Scientist: The target is RNA 2',3'-cyclic phosphodiesterase, from bacteria.

Target sequence: MRLFIAIELPEPLKDRLERLKTNLPGATWTRRDTYHLTLRFLGDDIAEARLPELRAALAAVQMPAFDVTLRGVGRFPPQTRRPARVLWVGITPNPPLPRLYRAVENAVTGLGFPADDHDFSGHITLARFKSTQPEPSVEAFLKHHADFRADPFPAGAFHLFSSALTPQGARYAALAEFPLTFA

Starting binder, a 69-residue minibinder: QEIEMTPEERRASRRLTRVFRRLMSAQIRGAGSAAARAQVERDLEEFDRLFERLSPRFGPDYVTLALLD

Predicted starting complex, target first:
């Protein structure tokens, strides 16, 4: 199985992100039902028999729920001379989010999953590009939305997802939900 | 219908995903030192090689979909 761990976005925030969509040549926009904030990619070829241990380890992660604020838009790679591959929305610095990432990371490395080779940085993917050439309207999009900001939303849970790559795009299934605490 | 990958293609796709996540972390945090910026340039070259290797089989959308899990 191909597995990852993520926070889902509330419906009003998905509507806010849908309003960013515009006619950009070569863009494939994220489907409304697939917006997410990735905490950890676990890999592919994970045996289904490992799901009980993953659920148990992730269920032991406990911390207070916290607010997340989306802020700003960016491109990957950032060099304008290169073709854009991804458009993304950033996250206002928020200490509880890296702490949740670290708790999740420790839970999965305790099961023998390899540690990430990078520090956590959160983002929401808006669009992907298949173009082999720079597209000037990407720079116009980034300038137009440079001060994008959404209302804070409560991160009240995280999820274990499976994903499958299809000709029509990635398909996600929520395998488990792990609530955070509200007291 | 899931896309079936060879073992070599799966290995290349995993490497592309790791390089992408490292590059995104560096971009969002900012690469301040000359050594960090040089590493970003090496990682971008590897990203481009892997992307070009996988794109003829799966198209750019499939490769970038694998990055977005």
């Amino acid at each position: 199985m191909r597995l990852f761990i993520a926070i889902e976005l509330p419906e009003p925030l998905k509507d806010r992100l849908e309003r960013l969509k515009t006619n950009l040549p070569g863009a494939t926009w994220t489907r409304r039902d697939t917006y997410h904030l990735t905490l950890r990619f676990l890999g592919d070829d994970i045996a289904e028999a490992r799901l009980p241990e993953l659920r148990a380890a992730l269920a032991a992660v406990q911390m207070p729920a916290f607010d997340v604020t989306l802020r700003g838009v960016g491109r990957f790679p950032p060099q304008t001379r290169r073709p854009a591959r991804v458009l993304w929305v950033g996250i206002t610095p928020n200490p509880p989010l890296p702490r949740l990432y670290r708790a999740v990371e420790n839970a999965v490395t305790g099961l023998g999953f390899p540690a990430d080779d990078h520090d956590f940085s959160g983002h929401i993917t808006l669009a992907r590009f298949k173009s082999t050439q720079p597209e000037p309207s990407v720079e116009a999009f980034l300038k137009h939305h440079a001060d994008f900001r959404a209302d804070p939303f409560p991160a009240g849970a995280f999820h274990l997802f499976s994903s499958a790559l299809t000709p029509q795009g990635a398909r996600y299934a929520a395998l488990a939900e792990f609530p955070l605490t509200f007291a | 219908q899931e896309i079936e990958m060879t073992p070599e293609e799966r290995r290349a796709s995993r490497r592309l995903t790791r390089v992408f996540r490292r590059l995104m972390s560096a971009q969002i945090r900012g690469a301040g030192s000359a050594a960090a910026r040089a590493q970003v340039e090496r990682d971008l070259e590897e990203f481009d090689r892997l992307f070009e290797r996988l794109s003829p089989r799966f198209g750019p959308d499939y490769v970038t979909l694998a990055l977005l899990d």

Structures and binding effects alike are computed, judged by a model's score for the interface, and nothing here is measured. The first candidate carries M24R in helix 1 and E41R in helix 2. What do the old residues do, and how does the pair fare?

Colleague: M24 packs against the target's F76, W88 and H123, while E41 forms salt bridges with the target's R81 and R82. The candidate is predicted to bind far more weakly, so the starting design remains the working design. R24 finds a hydrogen bond to the target's S121, R41 only grazes R82, and the whole pose shifts. The likely reason is charge: one arginine replaces a greasy side chain among aromatics, and the other faces the target's own arginines.

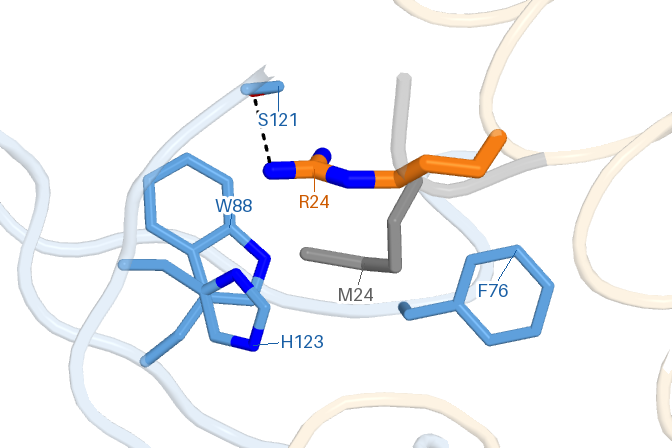
Close-up of M24R, with the old side chain in gray, the new one in orange and the target's F76, W88, S121 and H123 in blue. Only one of the repeated predictions is pictured each time, with dashes for its possible hydrogen bonds; the text counts only contacts that most of the models share.

Scientist: Next, L23F and S25R, both in helix 1. L23 packs on the target's F76. S25 rests on H118 and hydrogen-bonds to the backbone of D119. What happens with larger side chains at both places?

Colleague: Together they are predicted to be severely damaging, and neither is kept. F23 still reaches F76 and adds the target's P78, and R25 both packs on and hydrogen-bonds to H118. Elsewhere, though, the binder's R22 loses its salt bridge with D117, and T17 loses its contact with F41. The added bulk probably disturbs the neighbouring contacts.

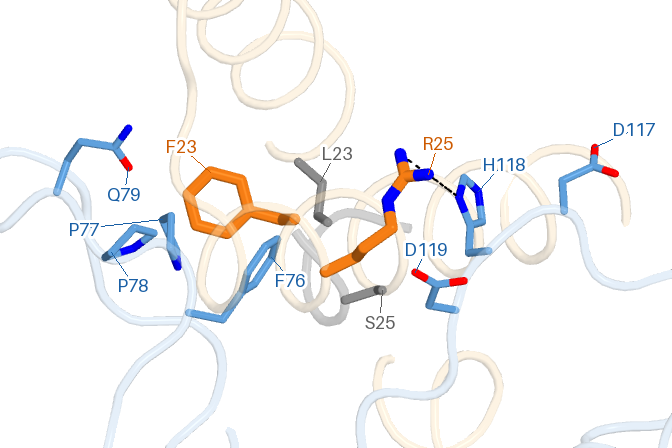
Close-up of L23F and S25R beside the target's F76, P77, P78, Q79, D117, H118 and D119.

Scientist: Then F20V in helix 1 with T64Y in helix 3. F20 sits against the target's F76 and V86, and T64 against R128. One side chain shrinks and the other grows. Does that balance out?

Colleague: Not according to the model, which expects a weaker binder, so the working design stands. Y64 does well locally: it packs on the target's R85, V86 and R128 and hydrogen-bonds to the backbone of F129. V20, however, has only a faint contact with F76. Losing the bulk of F20 may outweigh what Y64 gains, though the two mutations are not tested apart.

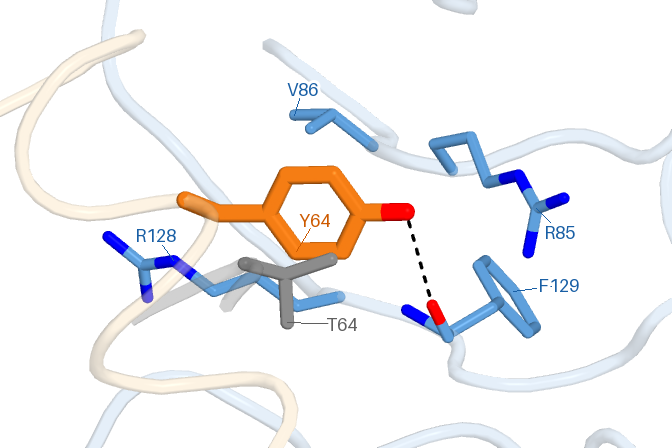
Close-up of T64Y with the target's R85, V86, R128 and F129.

Scientist: The next candidate has E2Y, in the loop at the start of the chain, and E41W in helix 2. E2 packs on the target's A164, and E41 holds its salt bridges with R81 and R82. Both mutations remove a negative charge.

Colleague: This pair is predicted to be advantageous, and both mutations enter the working design. Y2 now touches the target's T166 as well as A164. W41 gives up the salt bridges and makes only light contact with R81 and R82. The contacts don't explain the gain well, and neither mutation can claim it alone.

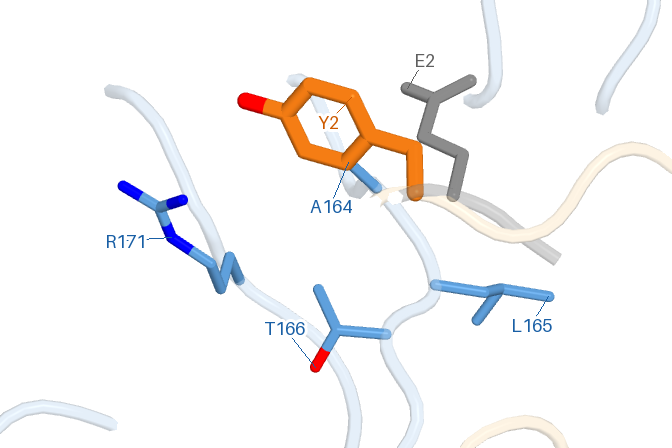
Close-up of E2Y with the target's A164, L165, T166 and R171.

Scientist: On that new background come L65M and L67Q, both in helix 3. L65 packs on the target's R128 and F129, with a hydrogen bond from its own backbone to R128. L67 packs on the target's L165.

Colleague: The candidate is expected to be a weaker binder, and both leucines stay. M65 keeps the backbone hydrogen bond and reaches the target's A170 and Y172. Q67 turns to R2, with a hydrogen bond, and to F41. A plausible cost is the polar glutamine replacing a greasy contact with L165, but R14 also loses its contacts with D44 and D45.

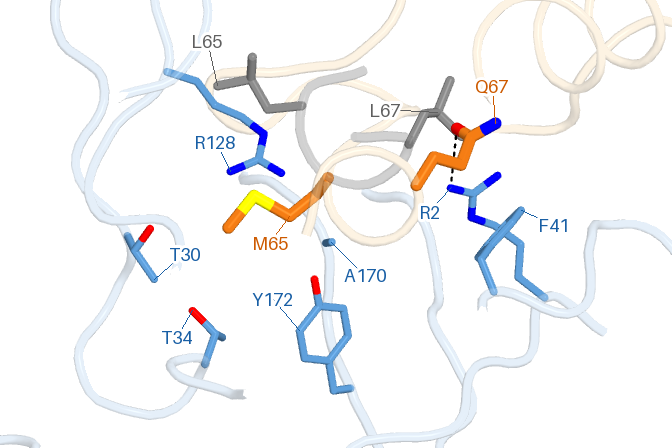
Close-up of L65M and L67Q, with the old binder laid onto the new pose, near the target's R2, T30, T34, F41, R128, A170 and Y172.

Scientist: Now S13T in helix 1 and D48V in helix 2. S13 hydrogen-bonds to the target's D44, and D48 makes a salt bridge with R82. What does removing that charge do?

Colleague: Very little: the pair is predicted to be tolerated, with binding about level. With no gain, neither is carried forward. T13 has no lasting contact with the target, and V48 hardly meets R82. Both polar links disappear, and the contacts don't show what makes up for them.

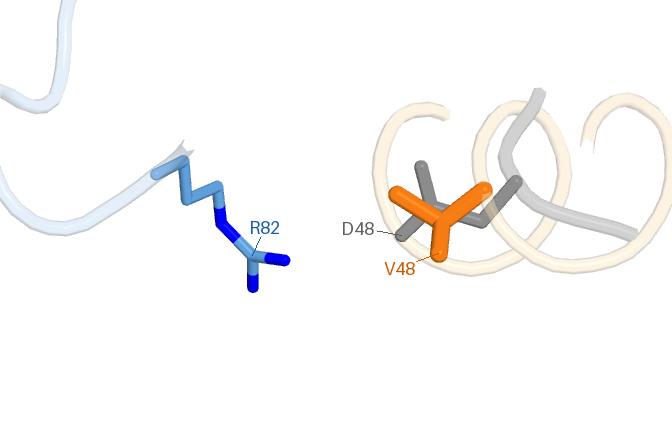
Close-up of D48V with the target's R82.

Scientist: The next candidate takes position 2 back to its original residue, Y2E, and adds T17I in helix 1. Y2 lies on the target's A164 and T166. T17 packs on F41 and hydrogen-bonds to R2.

Colleague: It is predicted to bind more tightly, so E2 and I17 join W41 in the working design. E2 returns to A164 alone, while I17 keeps F41 and drops the hydrogen bond to R2. Isoleucine is greasier than threonine, which may suit the target's F41, but the change at position 2 could also contribute.

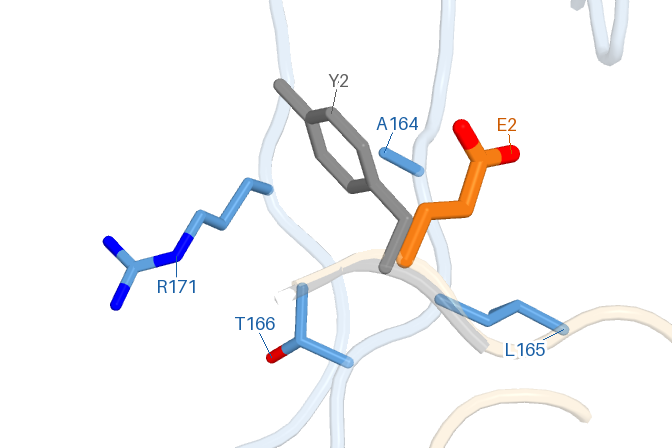
Close-up of Y2E with the target's A164, L165, T166 and R171.

Scientist: W41E then restores the acid in helix 2, alongside D69V in the loop at the chain's end. W41 only skims R81 and R82. D69 hydrogen-bonds to the target's H36 and T38 and forms a salt bridge with R128.

Colleague: That combination is predicted to be damaging, so W41 and D69 remain. E41 regains a salt bridge with R81, and V69 packs on the target's F4, F41 and Y172, with a backbone hydrogen bond to T38. Contacts are both won and lost, and they don't settle which mutation does the harm.

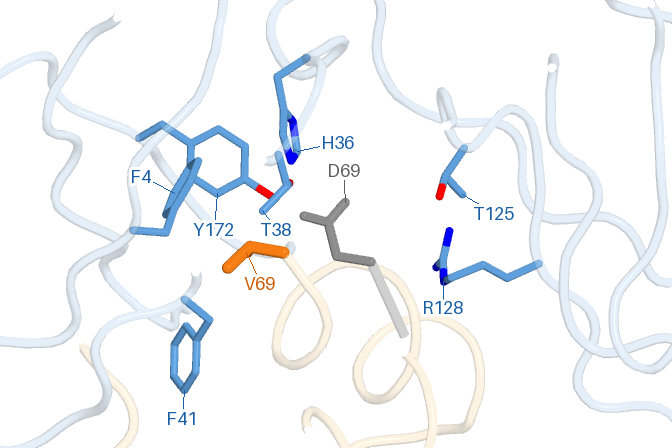
Close-up of D69V with the target's F4, H36, T38, F41, T125, R128 and Y172.

Scientist: What about I3F in the first loop with M24D in helix 1? I3 pairs backbone to backbone with the target's L165 and packs on T166 and P167. M24 still sits among F76, W88 and H123.

Colleague: Much weaker binding is predicted, and both original residues stay. The model doesn't settle on a reliable placement for the binder, so there are no new contacts to interpret. An acid is probably a poor replacement for a greasy methionine beside F76 and W88, though I3F may matter too.

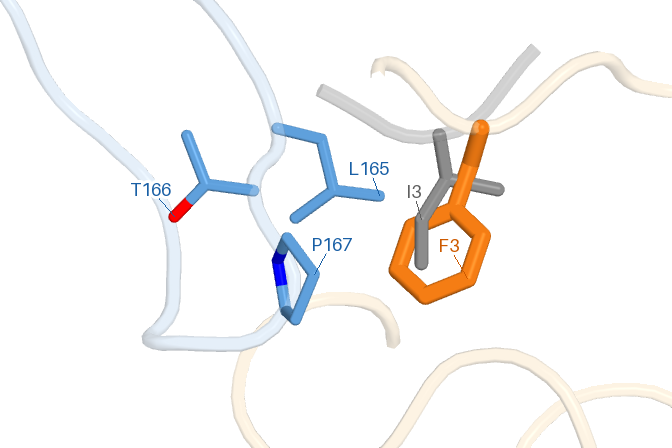
Close-up of I3F with the target's L165, T166 and P167.

Scientist: Helix 1 again, with R18F and L23Y. R18 packs on the target's D117 and forms a salt bridge with it, while L23 packs on F76.

Colleague: The pair is expected to give a far weaker binder, and the working design is unchanged. F18 moves onto the target's D116 and H118, and Y23 touches F76 and P78. The binder's R22 also loses its salt bridge with D117. Phenylalanine has no positive charge to offer D117, a likely part of the problem.

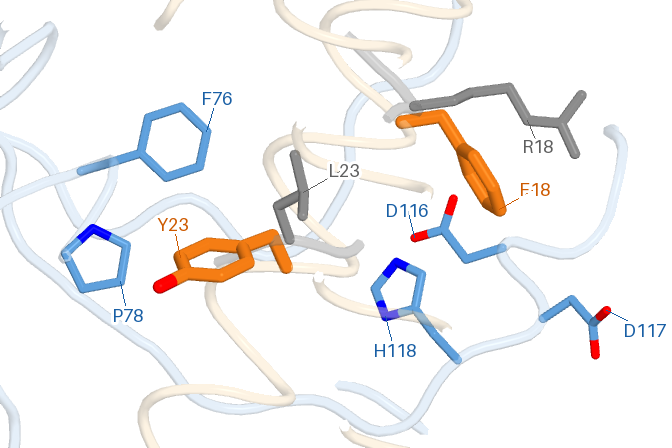
Close-up of R18F and L23Y with the target's F76, P78, D116, D117 and H118.

Scientist: Next is I17T, which undoes an earlier change in helix 1, with F47W in helix 2. I17 packs on the target's F41, and F47 on F76 and R85.

Colleague: These are predicted to be damaging together, so I17 and F47 stay. T17 still meets F41, and W47 still meets F76 and R85. The losses lie elsewhere: L65 and D69 each give up a link to the target's R128. Threonine's weaker greasy character may contribute, but the larger tryptophan can't be ruled out.

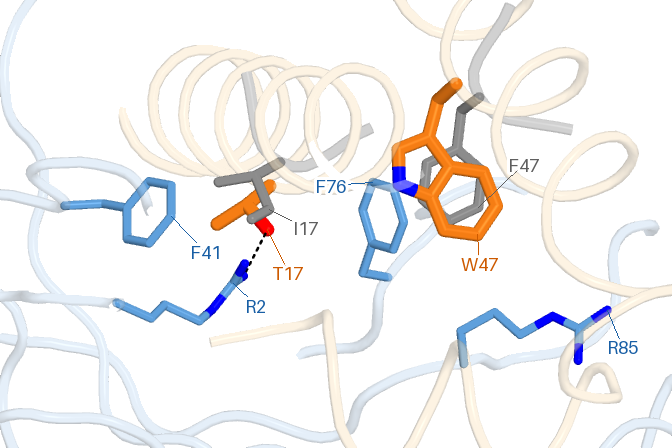
Close-up of I17T and F47W with the target's R2, F41, F76 and R85.

Scientist: F47 is changed again, this time F47E, together with Q1L at the very start of the chain. Q1 makes only slight contact with the target's L165, T166 and P167. Could an acid do well near R85?

Colleague: E47 does form a salt bridge with the target's R85, yet the candidate is predicted to bind far more weakly and is dropped. L1 touches the same residues as lightly as Q1 did. The new salt bridge probably can't repay the lost aromatic contact with F76.

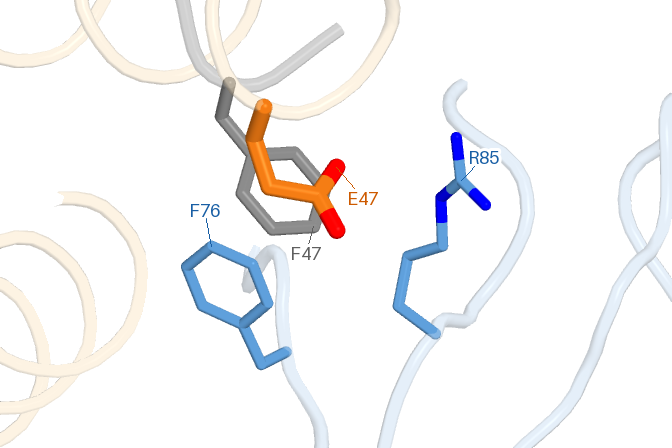
Close-up of F47E with the target's F76 and R85.

Scientist: Now D48E in helix 2, which keeps the charge on a longer side chain, and A66M in helix 3. D48 has its salt bridge with R82, and A66 packs on the target's G169 and A170.

Colleague: The pair is predicted to be advantageous, and E48 and M66 enter the working design. E48 keeps the salt bridge. M66 packs on the target's L165, and its backbone hydrogen-bonds to R2. I3 loses its contacts in exchange. Methionine's larger greasy surface is a reasonable explanation, though D48E may share the credit.

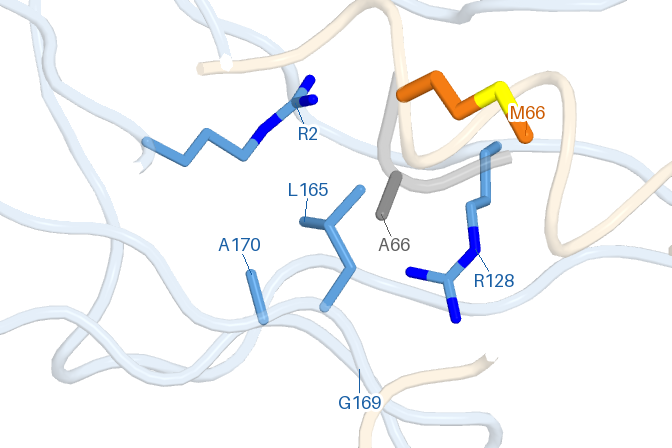
Close-up of A66M with the target's R2, R128, L165, G169 and A170.

Scientist: Then R21H in helix 1 and F51L in helix 2. R21 packs on the target's H118, and F51 on R85.

Colleague: A much weaker binder is expected, so neither is adopted. Oddly, H21 still packs on H118 and L51 on R85. Contacts fade elsewhere, including E48's salt bridge with R82 and Q27's packing on W88. The local contacts don't explain so large a drop.

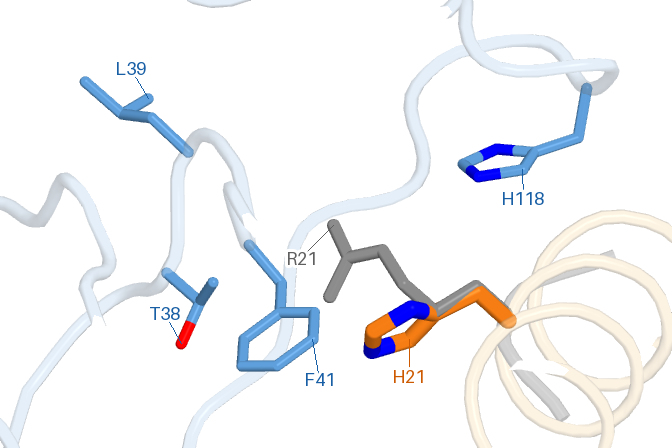
Close-up of R21H with the target's T38, L39, F41 and H118.

Scientist: Two large aromatics come next at the start of helix 3, P60Y and D61W. P60 only brushes the target's R85 and K130, while D61 packs on R128 and forms a salt bridge with it.

Colleague: The model predicts weaker binding, and P60 and D61 are kept. Y60 packs on the target's K130 and T132, and W61 spreads over T28, K130, P167, Q168 and G169. Despite that broad new contact, the negative charge facing R128 is gone, which may be what costs the design.

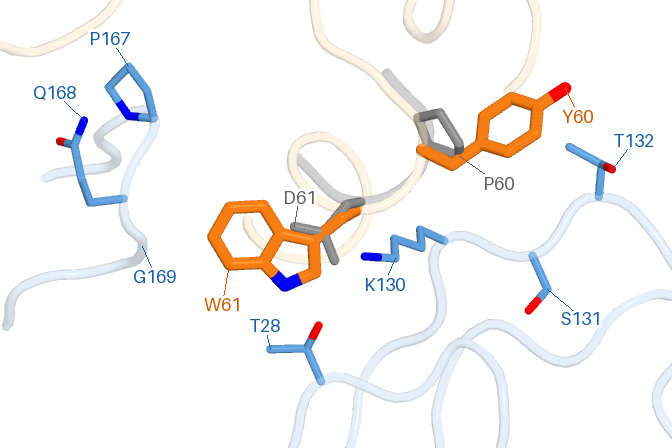
Close-up of P60Y and D61W with the target's T28, K130, S131, T132, P167, Q168 and G169.

Scientist: Next, T64V in helix 3 and D69Q in the end loop. T64 packs on the target's R85 and R128. D69 has a salt bridge with R2, hydrogen bonds to S163 and Y172, a backbone hydrogen bond to T38, and packing on F4 and F41.

Colleague: The change is predicted to be tolerated, leaving binding about the same, so the working design keeps T64 and D69. V64 packs just as T64 did. Q69 keeps only F4 and F41. Losing so many polar links at so little cost is not something the contacts explain.

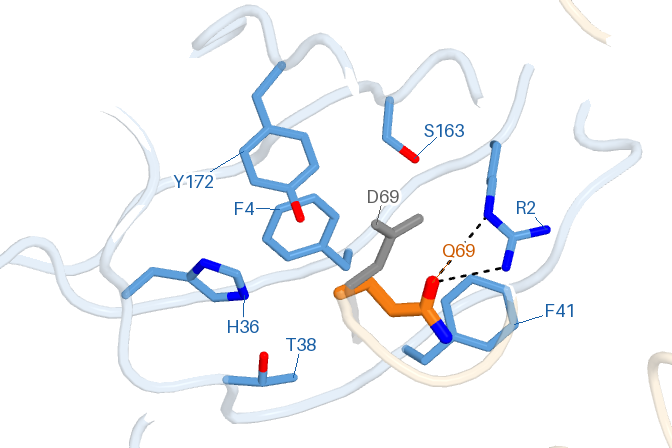
Close-up of D69Q with the target's R2, F4, H36, T38, F41, S163 and Y172.

Scientist: And R10M in helix 1 with F51P in helix 2? R10 forms a salt bridge with the target's D44 and hydrogen-bonds to its backbone. F51 packs on R85.

Colleague: Severely damaging, by prediction, and neither is kept. M10 packs on D44 and D45 without any charge to offer them, and P51 has no lasting contact. Proline also tends to disrupt helices, so either mutation could be responsible.

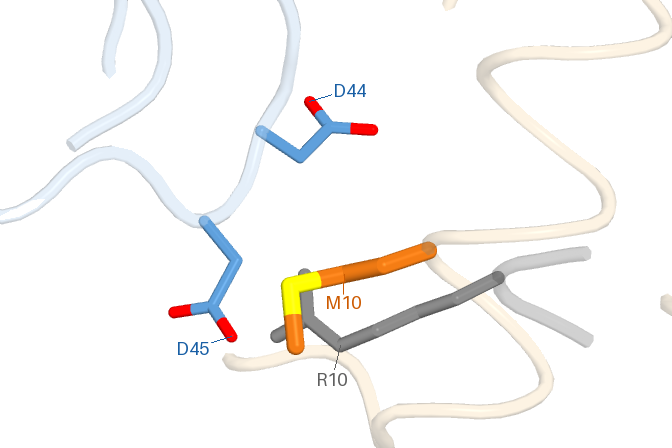
Close-up of R10M with the target's D44 and D45.

Scientist: Which design is the overall best, then?

Colleague: The working design from the D48E and A66M candidate. It differs from the start by T17I, E41W, D48E and A66M, and is predicted to bind far more tightly.

Final design: QEIEMTPEERRASRRLIRVFRRLMSAQIRGAGSAAARAQVWRDLEEFERLFERLSPRFGPDYVTLMLLD

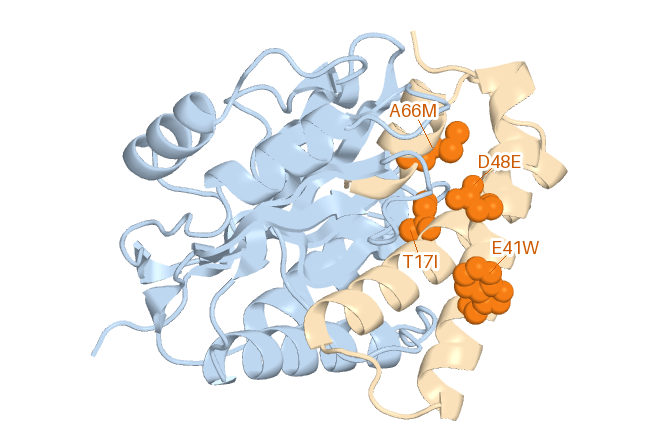
The whole final complex, with the target in pale blue, the binder in pale orange and the side chains that differ from the start as orange spheres.

Scientist: What does this target want from a binder?

Colleague: The mutations come in pairs, so these are leanings. In helix 1, the predictions favor greasy side chains at F20, L23 and M24, against the target's F76, V86 and W88. Either charge at M24, or a larger aromatic at L23, appears only in much weaker candidates. I17 against F41 looks better than threonine both times they are compared.

The same helix needs positive charge facing the target's acids: R10 toward D44, and R18 toward D117. Replacing either with an uncharged residue accompanies a large predicted loss.

In helix 2, F47 and F51 are best left as phenylalanine, near F76 and R85. At position 41, tryptophan is favored over glutamate, and arginine looks poor beside R81 and R82. E48 suits R82, but valine there was tolerated, so that salt bridge seems helpful rather than essential.

In helix 3, the predictions favor M66 against L165 and an acid at D61 facing R128. At position 69, valine came with a loss and glutamine with no change, so the need for an acid is uncertain. Position 2 teaches little, since tyrosine and glutamate each arrived with a gain.

Above all, avoid charge in the greasy patch around F76, avoid losing the arginines that face D44 and D117, and don't assume that a new contact pays for an old one.